The target was Immunity protein 7 from Listeria booriae.

Target sequence: MLELHGWITVREPYEYDDDDDDFLDDIVKNVELMIQGFNWGSGILQLNYFNGIPTITIAIQSNRKTSEVSDVFELCEYLKINASGSYGLIYMHDDEDLEGNQNNFIAYILARGELRQEIDTYLSPCIPRIEK

Starting nanobody, numbered sequentially along the chain: QVQLVESGGGLVQAGGSLRLSCAASGSISSMNSVGWYRQAPGKQREVVATSWRAGVTIYADSVKGRFTISRDNDKNTVDLQMNNLKPEDTADYYCRAKRLIGPPGSDVYWGQGTQVTVSS

Computed backbone of the complex, before any changes:
Amino acid sequence: MLELHGWITVREPYEYDDDDDDFLDDIVKNVELMIQGFNWGSGILQLNYFNGIPTITIAIQSNRKTSEVSDVFELCEYLKINASGSYGLIYMHDDEDLEGNQNNFIAYILARGELRQEIDTYLSPCIPRIEK
Amino acid sequence: QVQLVESGGGLVQAGGSLRLSCAASGSISSMNSVGWYRQAPGKQREVVATSWRAGVTIYADSVKGRFTISRDNDKNTVDLQMNNLKPEDTADYYCRAKRLIGPPGSDVYWGQGTQVTVSS
Repeated sequence: MLELHGWITVREPYEYDDDDDDFLDDIVKNVELMIQGFNWGSGILQLNYFNGIPTITIAIQSNRKTSEVSDVFELCEYLKINASGSYGLIYMHDDEDLEGNQNNFIAYILARGELRQEIDTYLSPCIPRIEK
Repeated sequence: QVQLVESGGGLVQAGGSLRLSCAASGSISSMNSVGWYRQAPGKQREVVATSWRAGVTIYADSVKGRFTISRDNDKNTVDLQMNNLKPEDTADYYCRAKRLIGPPGSDVYWGQGTQVTVSS
């Protein structure tokens, strides 16, 4: 069982001049082409403008390990390099995880040109509960 | 372990063309990105062109419209067609491939380089 939910706000690099709106449009065009090239048959991988802000929405729920996870992290890698002002969260659980995380939800944080991971301490996929 | 071997460099007159080729010892279809970098004497290595697995290509501004990157997954090659060459294009050219291995890890592979000299 694989579960992944996430969002990313797309931004130009931090060091980029704010006067060059064309650079962000080029990033968005490339993201749209990547999403099209991944050609997902199920789940959600979309770029939409919310209040004028380009935002990627991601959802995977699958009984099998799938290439869609690799697609999400390729997209994150592209954004780290070419759109380092981008930020977002990807929250994932894989009960067949080979790195020992089969009993944990992992948060992947995209920010400041980095992708970090943190083990979630609030939810357990094996004994799910919500703490106040 | 993947090995990358570049070829096709040499001496060419300004305005001329060269085609660089990078042969990989393993599958390039599994690489999340493959590309060409260059380093002129006394300068830092810089990206020239990148081909992403999803089908997106990115070029440095200085080479847009003159250089074309292409990959052939069947031959395991990544080529760089360089047209309308300028003396400023003189550099060592390096092939690079990157495979993402479970976030946030990656494997990065470099070739040994091939020299391009553009005479005026």

All structures and changes in binding described here were computed, not measured.

## Mutant 1

Together, p.Ala54Gln, p.Leu100Thr and p.Pro104Tyr made predicted binding far weaker, so the starting nanobody remained the working design. In CDR2, Ala54 had rested against target Met34 and Phe38, with a backbone hydrogen bond to Glu74. In CDR3, Leu100 had covered target Phe73 and Glu74, while Pro104 only grazed Leu115 and Gln117. The mutant could not be placed reliably on the target, and no single edit could be blamed.

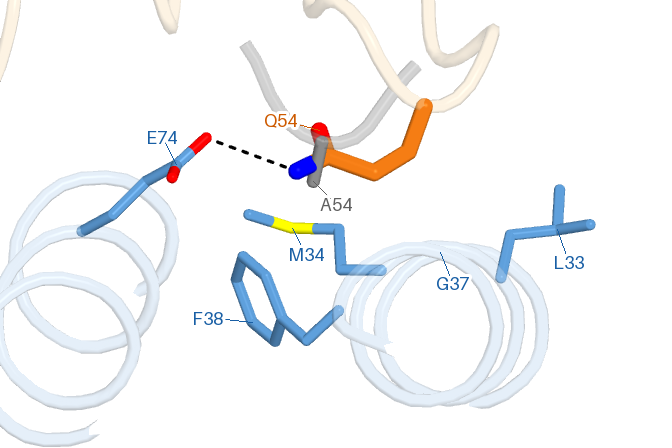
The p.Ala54Gln edit, with the old side chain gray, the new one orange, and target residues including Met34, Phe38 and Glu74 blue. In every panel, a dashed line is a polar contact in that particular model; only those that persist from model to model count as bonds in the text.

## Mutant 2

Modeling suggested that, upon p.Asn32Asp, p.Arg53Lys and p.Ala54Glu, the binder lost much of its affinity. Asn32 in CDR1 had hydrogen-bonded to target Glu74, and Arg53 in CDR2 had formed salt bridges with target Asp71 and Glu74. No dependable complex emerged, but two new carboxylates beside this acidic patch would plausibly have been repelled.

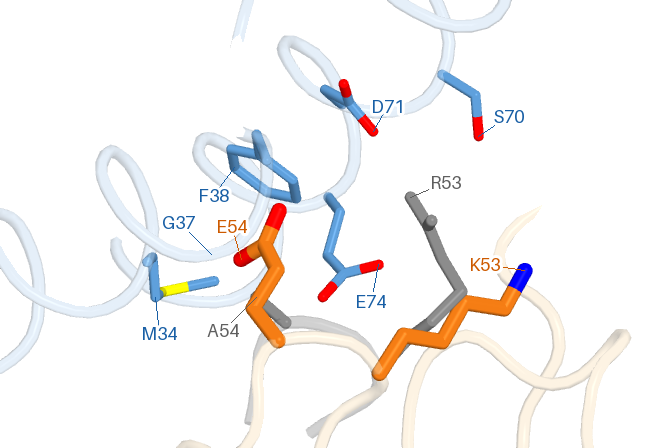
The p.Ala54Glu and p.Arg53Lys edits, overlaid on the earlier pose near target Phe38, Asp71 and Glu74.

## Mutant 3

When p.Arg53Lys and p.Leu100Gln were introduced, the predicted verdict for binding was severe impairment. The new contacts were uncertain. Lysine kept the charge of binder Arg53 but lacked its broad guanidinium group, which may have been needed to span target Asp71 and Glu74. Glutamine put a polar amide where leucine had met target Phe73. Either edit could have been responsible.

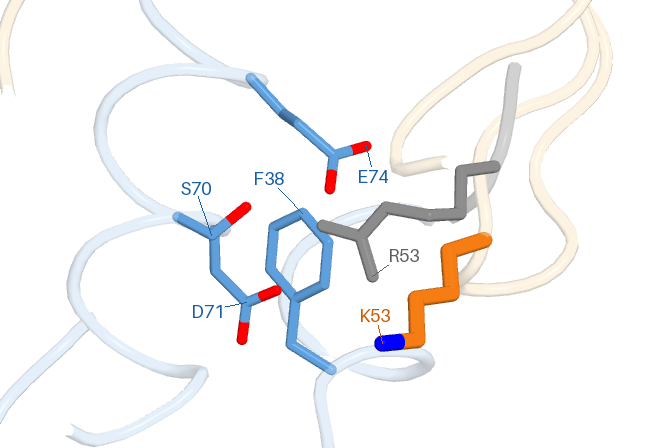
The p.Arg53Lys edit beside target Phe38, Ser70, Asp71 and Glu74.

## Mutant 4

The complex bearing p.Leu100Arg was predicted to be far looser than with the working design. This lone edit showed that binder position 100 was sensitive in its own right. No trustworthy binding geometry was found, but nearby target acids apparently could not compensate for replacing a compact hydrophobic contact on Phe73 with a long, charged side chain.

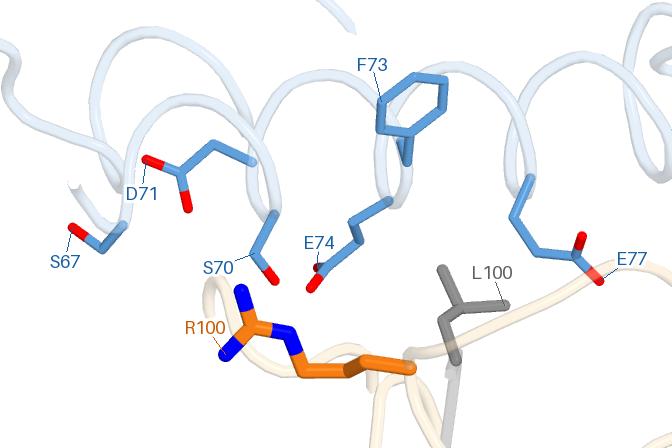
The p.Leu100Arg edit, superimposed on the earlier pose near target Phe73, Glu74 and Glu77.

## Mutant 5

Combining p.Trp52Arg, p.Leu100Arg and p.Pro104Ile made computed binding much weaker. Trp52 in CDR2 had lain across target Glu74, Glu77, Tyr78 and Ile81, whereas the mutant had no well-defined placement. Since p.Leu100Arg had been very damaging alone, the result said little about the other two edits.

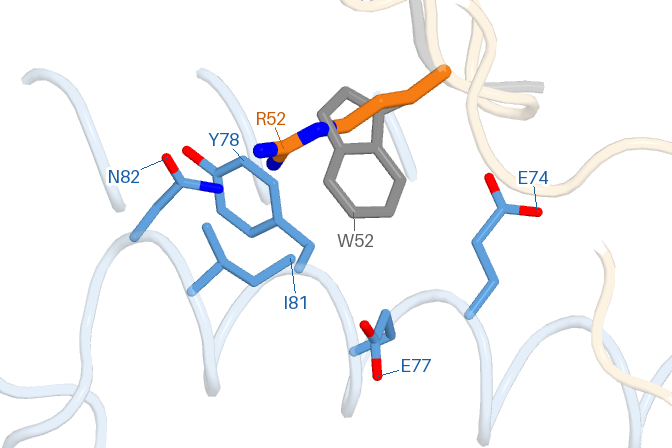
The p.Trp52Arg edit, laid onto the earlier pose beside target Glu74, Glu77, Tyr78 and Ile81.

## Mutant 6

Modeling indicated that, with p.Ala54Pro, p.Val56Leu and p.Pro104Lys, the binder lost a great deal of affinity. Val56 in CDR2 had nestled against target Asn30, Leu33 and Met34. Leucine may have crowded that spot, and proline, which lacks an amide hydrogen, may have broken the backbone bond from binder position 54 to target Glu74. Without a credible structure, both explanations stayed tentative.

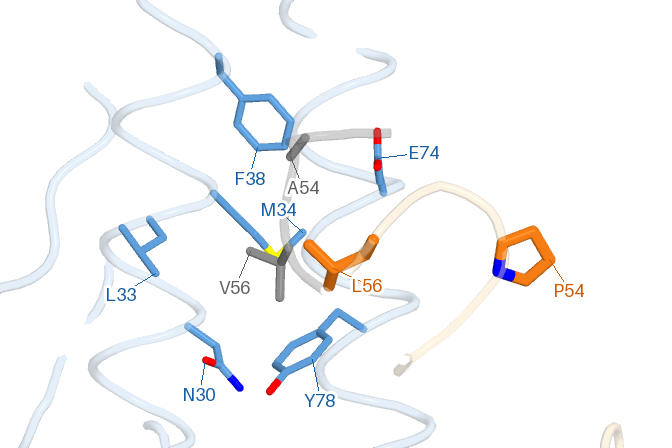
The p.Val56Leu and p.Ala54Pro edits with target Asn30, Leu33, Met34, Phe38 and Glu74.

## Mutant 7

With p.Ile58Thr introduced, the computed verdict for binding was improvement, and this mutant became the working design. Both isoleucine and threonine at this CDR2 position leaned on target Tyr78, so the contacts did not explain the gain. A smaller, more polar side chain with the same branching may simply have suited the site better.

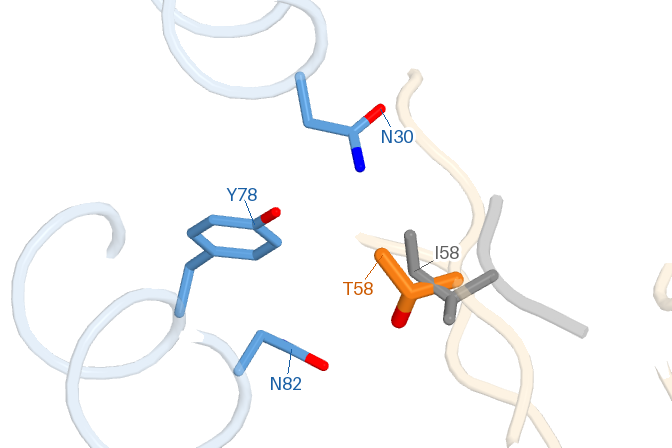
The p.Ile58Thr edit near target Asn30, Tyr78 and Asn82.

## Mutant 8

The complex carrying p.Trp52Asp and p.Val56Thr was expected to be much looser than with the working design. Binder Trp52 had covered target Met34, Glu74, Glu77, Tyr78 and Ile81. Aspartate probably gave up that coverage and brought negative charge near the glutamates, while threonine added polarity beside target Leu33 and Met34. The mutant's position was too uncertain to check either idea.

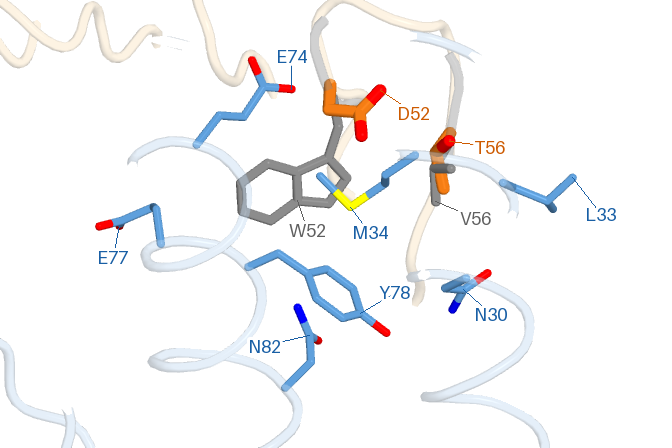
The p.Trp52Asp and p.Val56Thr edits, overlaid on the earlier pose near target Met34, Glu74, Glu77 and Tyr78.

## Mutant 9

The pair p.Pro104Leu and p.Gly105Thr made predicted binding stronger, and both were carried forward. Binder Pro104 had rested only on target Gln117, whereas leucine also reached Tyr108, Leu115 and Arg116 on the target's strands. Binder Thr105 merely brushed target Glu99, where glycine had made no steady contact.

Elsewhere, binder Lys98 lost its close fit against target Glu77, and binder Pro103 drew away from target Val69 and Met92. The wider reach of leucine probably outweighed these losses, although the two edits were not separated.

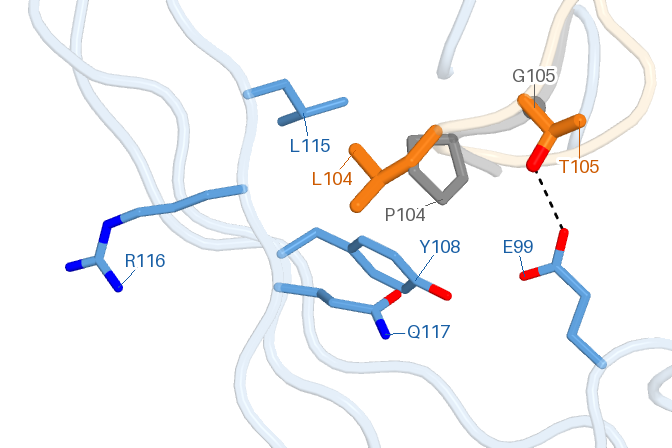
The p.Pro104Leu and p.Gly105Thr edits with target Glu99, Tyr108, Leu115, Arg116 and Gln117.

## Mutant 10

Modeling suggested that, upon p.Ile101Thr, the binder retained about the same affinity. Neither side chain at this CDR3 position touched the target consistently, which fitted the neutral result. The working design was left as it was.

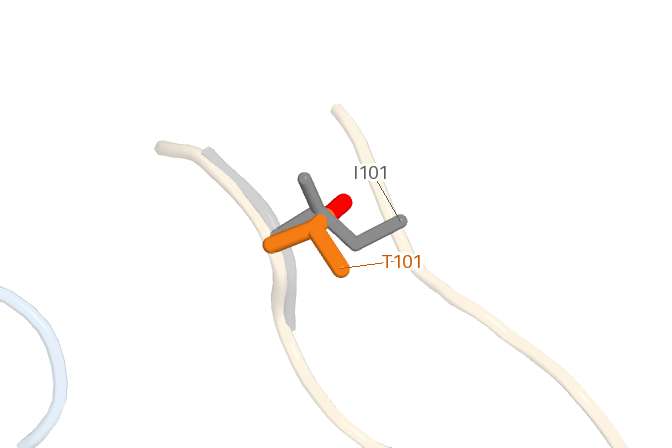
The p.Ile101Thr edit, with no target residue close enough to be drawn.

## Mutant 11

When p.Trp52His, p.Leu100Trp and p.Pro103Arg were introduced, the predicted verdict was heavily impaired binding. Binder His52 and Trp100 each hydrogen-bonded to target Glu74, and binder Arg103 added salt bridges to target Asp94 and Asp97 while keeping proline's partners, Phe73 and Tyr108.

However, position 52 no longer covered target Glu77, Tyr78 or Ile81. Target Glu74 also lost its bonds to binder Asn32 and Arg53, though it gained a salt bridge to binder Lys98. The new polar contacts seemed a poor exchange for the original network.

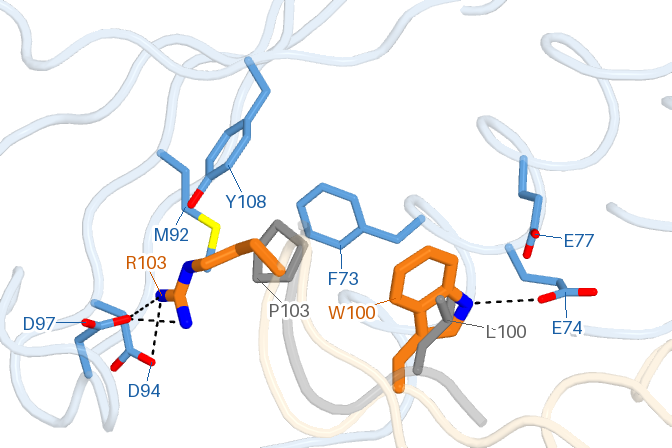
The p.Pro103Arg and p.Leu100Trp edits among target Phe73, Glu74, Asp94, Asp97 and Tyr108.

## Mutant 12

The complex bearing p.Trp52Met, p.Ala54Arg and p.Pro103Thr was modeled as far looser than with the working design, and its arrangement was unresolved. Arginine may have been too large for the spot binder Ala54 had filled beside target Met34 and Phe38. Removing the rings of binder Trp52 and Pro103, both of which had met target aromatics, could also have mattered.

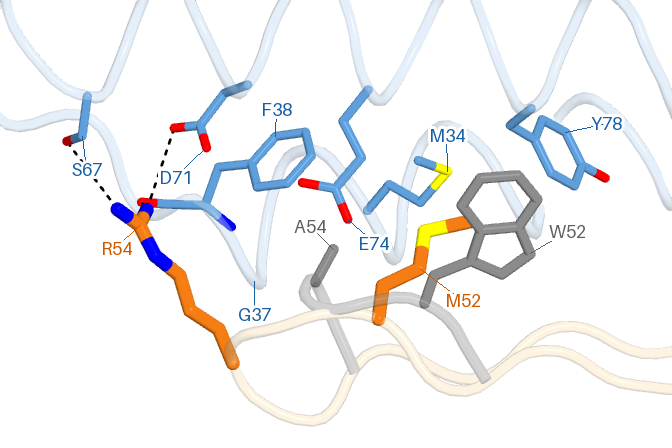
The p.Trp52Met and p.Ala54Arg edits near target Met34, Phe38, Glu74 and Tyr78.

## Mutant 13

Together, p.Ser33Leu, p.Trp52Tyr and p.Ile101Thr made computed binding stronger, and all three entered the working design. In CDR1, the new Leu33 reached target Glu77, where serine had made no lasting contact. Binder Tyr52 kept target Met34 and Tyr78, gave up Glu74, Glu77 and Ile81, and gained a hydrogen bond to Asn82.

Binder Thr101 remained out of contact and had been neutral alone. The gain therefore probably came from one or both of the other edits, with leucine perhaps covering surface that the smaller ring vacated.

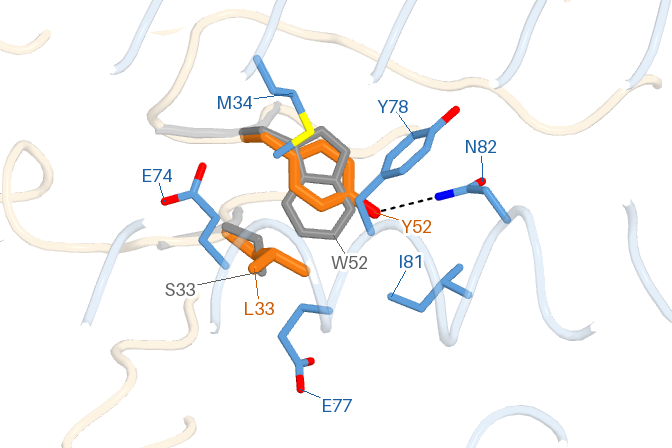
The p.Trp52Tyr and p.Ser33Leu edits with target Met34, Glu77, Tyr78 and Asn82.

## Mutant 14

Modeling suggested that, after p.Tyr52Arg and p.Lys98His, the binder's affinity fell sharply. Binder Arg52 stayed against target Met34 and Tyr78 and formed salt bridges with Glu74 and Glu77, but dropped the bond to Asn82. In CDR3, His98 touched target Glu77 without lysine's salt bridge.

The binder also lost the hydrogen bond from its Asn32 to target Ser70, the contact of its Leu33 with target Glu77, and the backbone bond from its Arg53 to target Glu74. Again, new charge pairs apparently failed to offset disturbed neighbors.

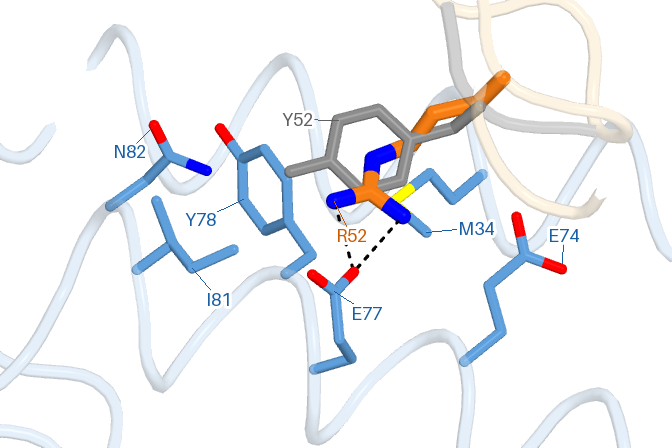
The p.Tyr52Arg edit beside target Met34, Glu74, Glu77, Tyr78 and Asn82.

## Mutant 15

Once p.Leu33Val and p.Tyr52His were introduced, the computed verdict for binding was major impairment. Binder Val33 scarcely reached target Glu77, and binder His52 held target Tyr78 but neither Met34 nor Asn82. Although binder Lys98 settled against target Glu77, binder Ala54 lost its backbone bond to target Glu74, and binder Val56 left target Leu33. The smaller side chains probably underfilled the site.

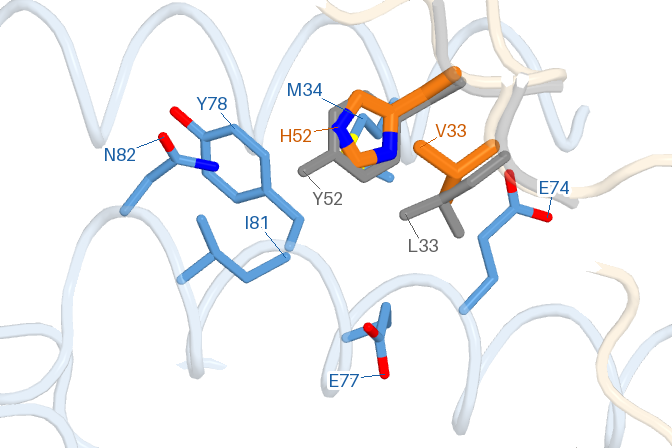
The p.Tyr52His and p.Leu33Val edits near target Met34, Glu77, Tyr78 and Asn82.

## Mutant 16

The complex carrying p.Val56Trp was predicted to be much looser than with the working design. Tryptophan kept valine's contacts with target Leu33 and Met34 and traded Asn30 for Gly37, while binder Ala54 lost touch with target Met34. The bulky ring likely disrupted the close fit of CDR2 against this helix.

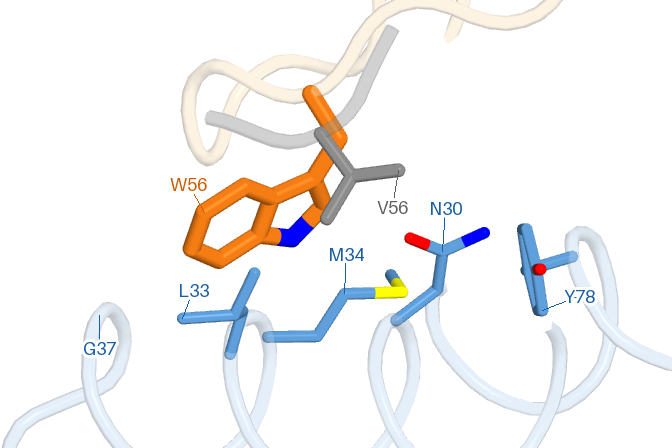
The p.Val56Trp edit with target Asn30, Leu33, Met34 and Gly37.

## Mutant 17

The p.Leu104Tyr edit made predicted binding weaker and was not kept. Like leucine, tyrosine lay against target Tyr108, Leu115, Arg116 and Gln117, and it added hydrogen bonds to the backbone from Leu115 through Gln117. These contacts did not account for the loss.

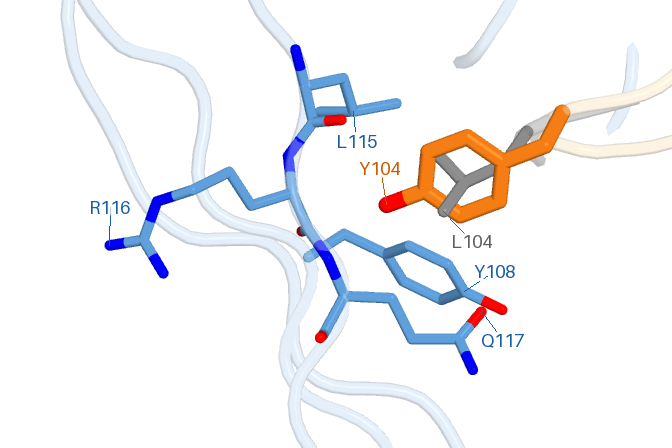
The p.Leu104Tyr edit beside target Tyr108, Leu115, Arg116 and Gln117.

## Resulting design and target preferences

The best design was mutant 13, with far stronger predicted binding than the starting nanobody. It carried p.Ser33Leu, p.Trp52Tyr, p.Ile58Thr, p.Ile101Thr, p.Pro104Leu and p.Gly105Thr.

Final sequence: QVQLVESGGGLVQAGGSLRLSCAASGSISSMNLVGWYRQAPGKQREVVATSYRAGVTTYADSVKGRFTISRDNDKNTVDLQMNNLKPEDTADYYCRAKRLTGPLTSDVYWGQGTQVTVSS

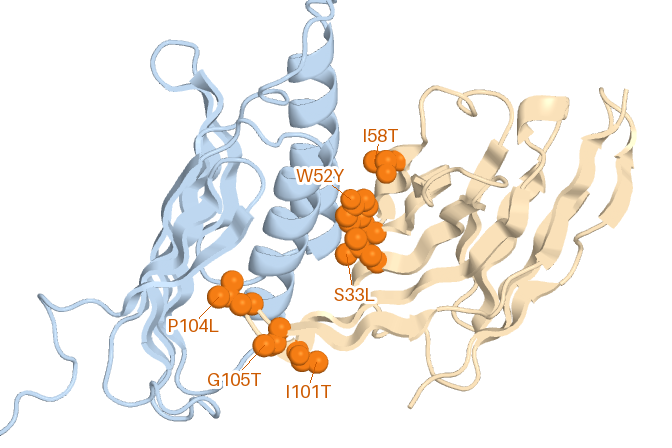
The whole final complex, with the target pale blue, the binder pale orange and side chains that differ from the start as orange spheres.

The predictions favored a binder that met the target's acidic helix with a specific polar network: Asn32, Arg53 and the Ala54 backbone around target Glu74, with Arg53 also pairing with target Asp71 and Lys98 with target Glu77.

Around that network, they favored side chains of fitting size. These were a large aromatic at binder position 52, best as tyrosine alongside leucine at 33, and compact alanine, valine and threonine at 54, 56 and 58. In CDR3, they favored nonpolar Leu100 and Pro103 over target Phe73, and Leu104, accompanied by Thr105, against the target's strands. Position 101 mattered little.

The clearest things to avoid were arginine at binder position 100, tryptophan at 56 and, less severely, tyrosine at 104. Combined edits also argued against acids near target Glu74, larger residues at 54, and histidine or nonaromatic residues at 52. Extra salt bridges and hydrogen bonds did not ensure better predicted binding, especially when the existing bonds to target Glu74 were lost.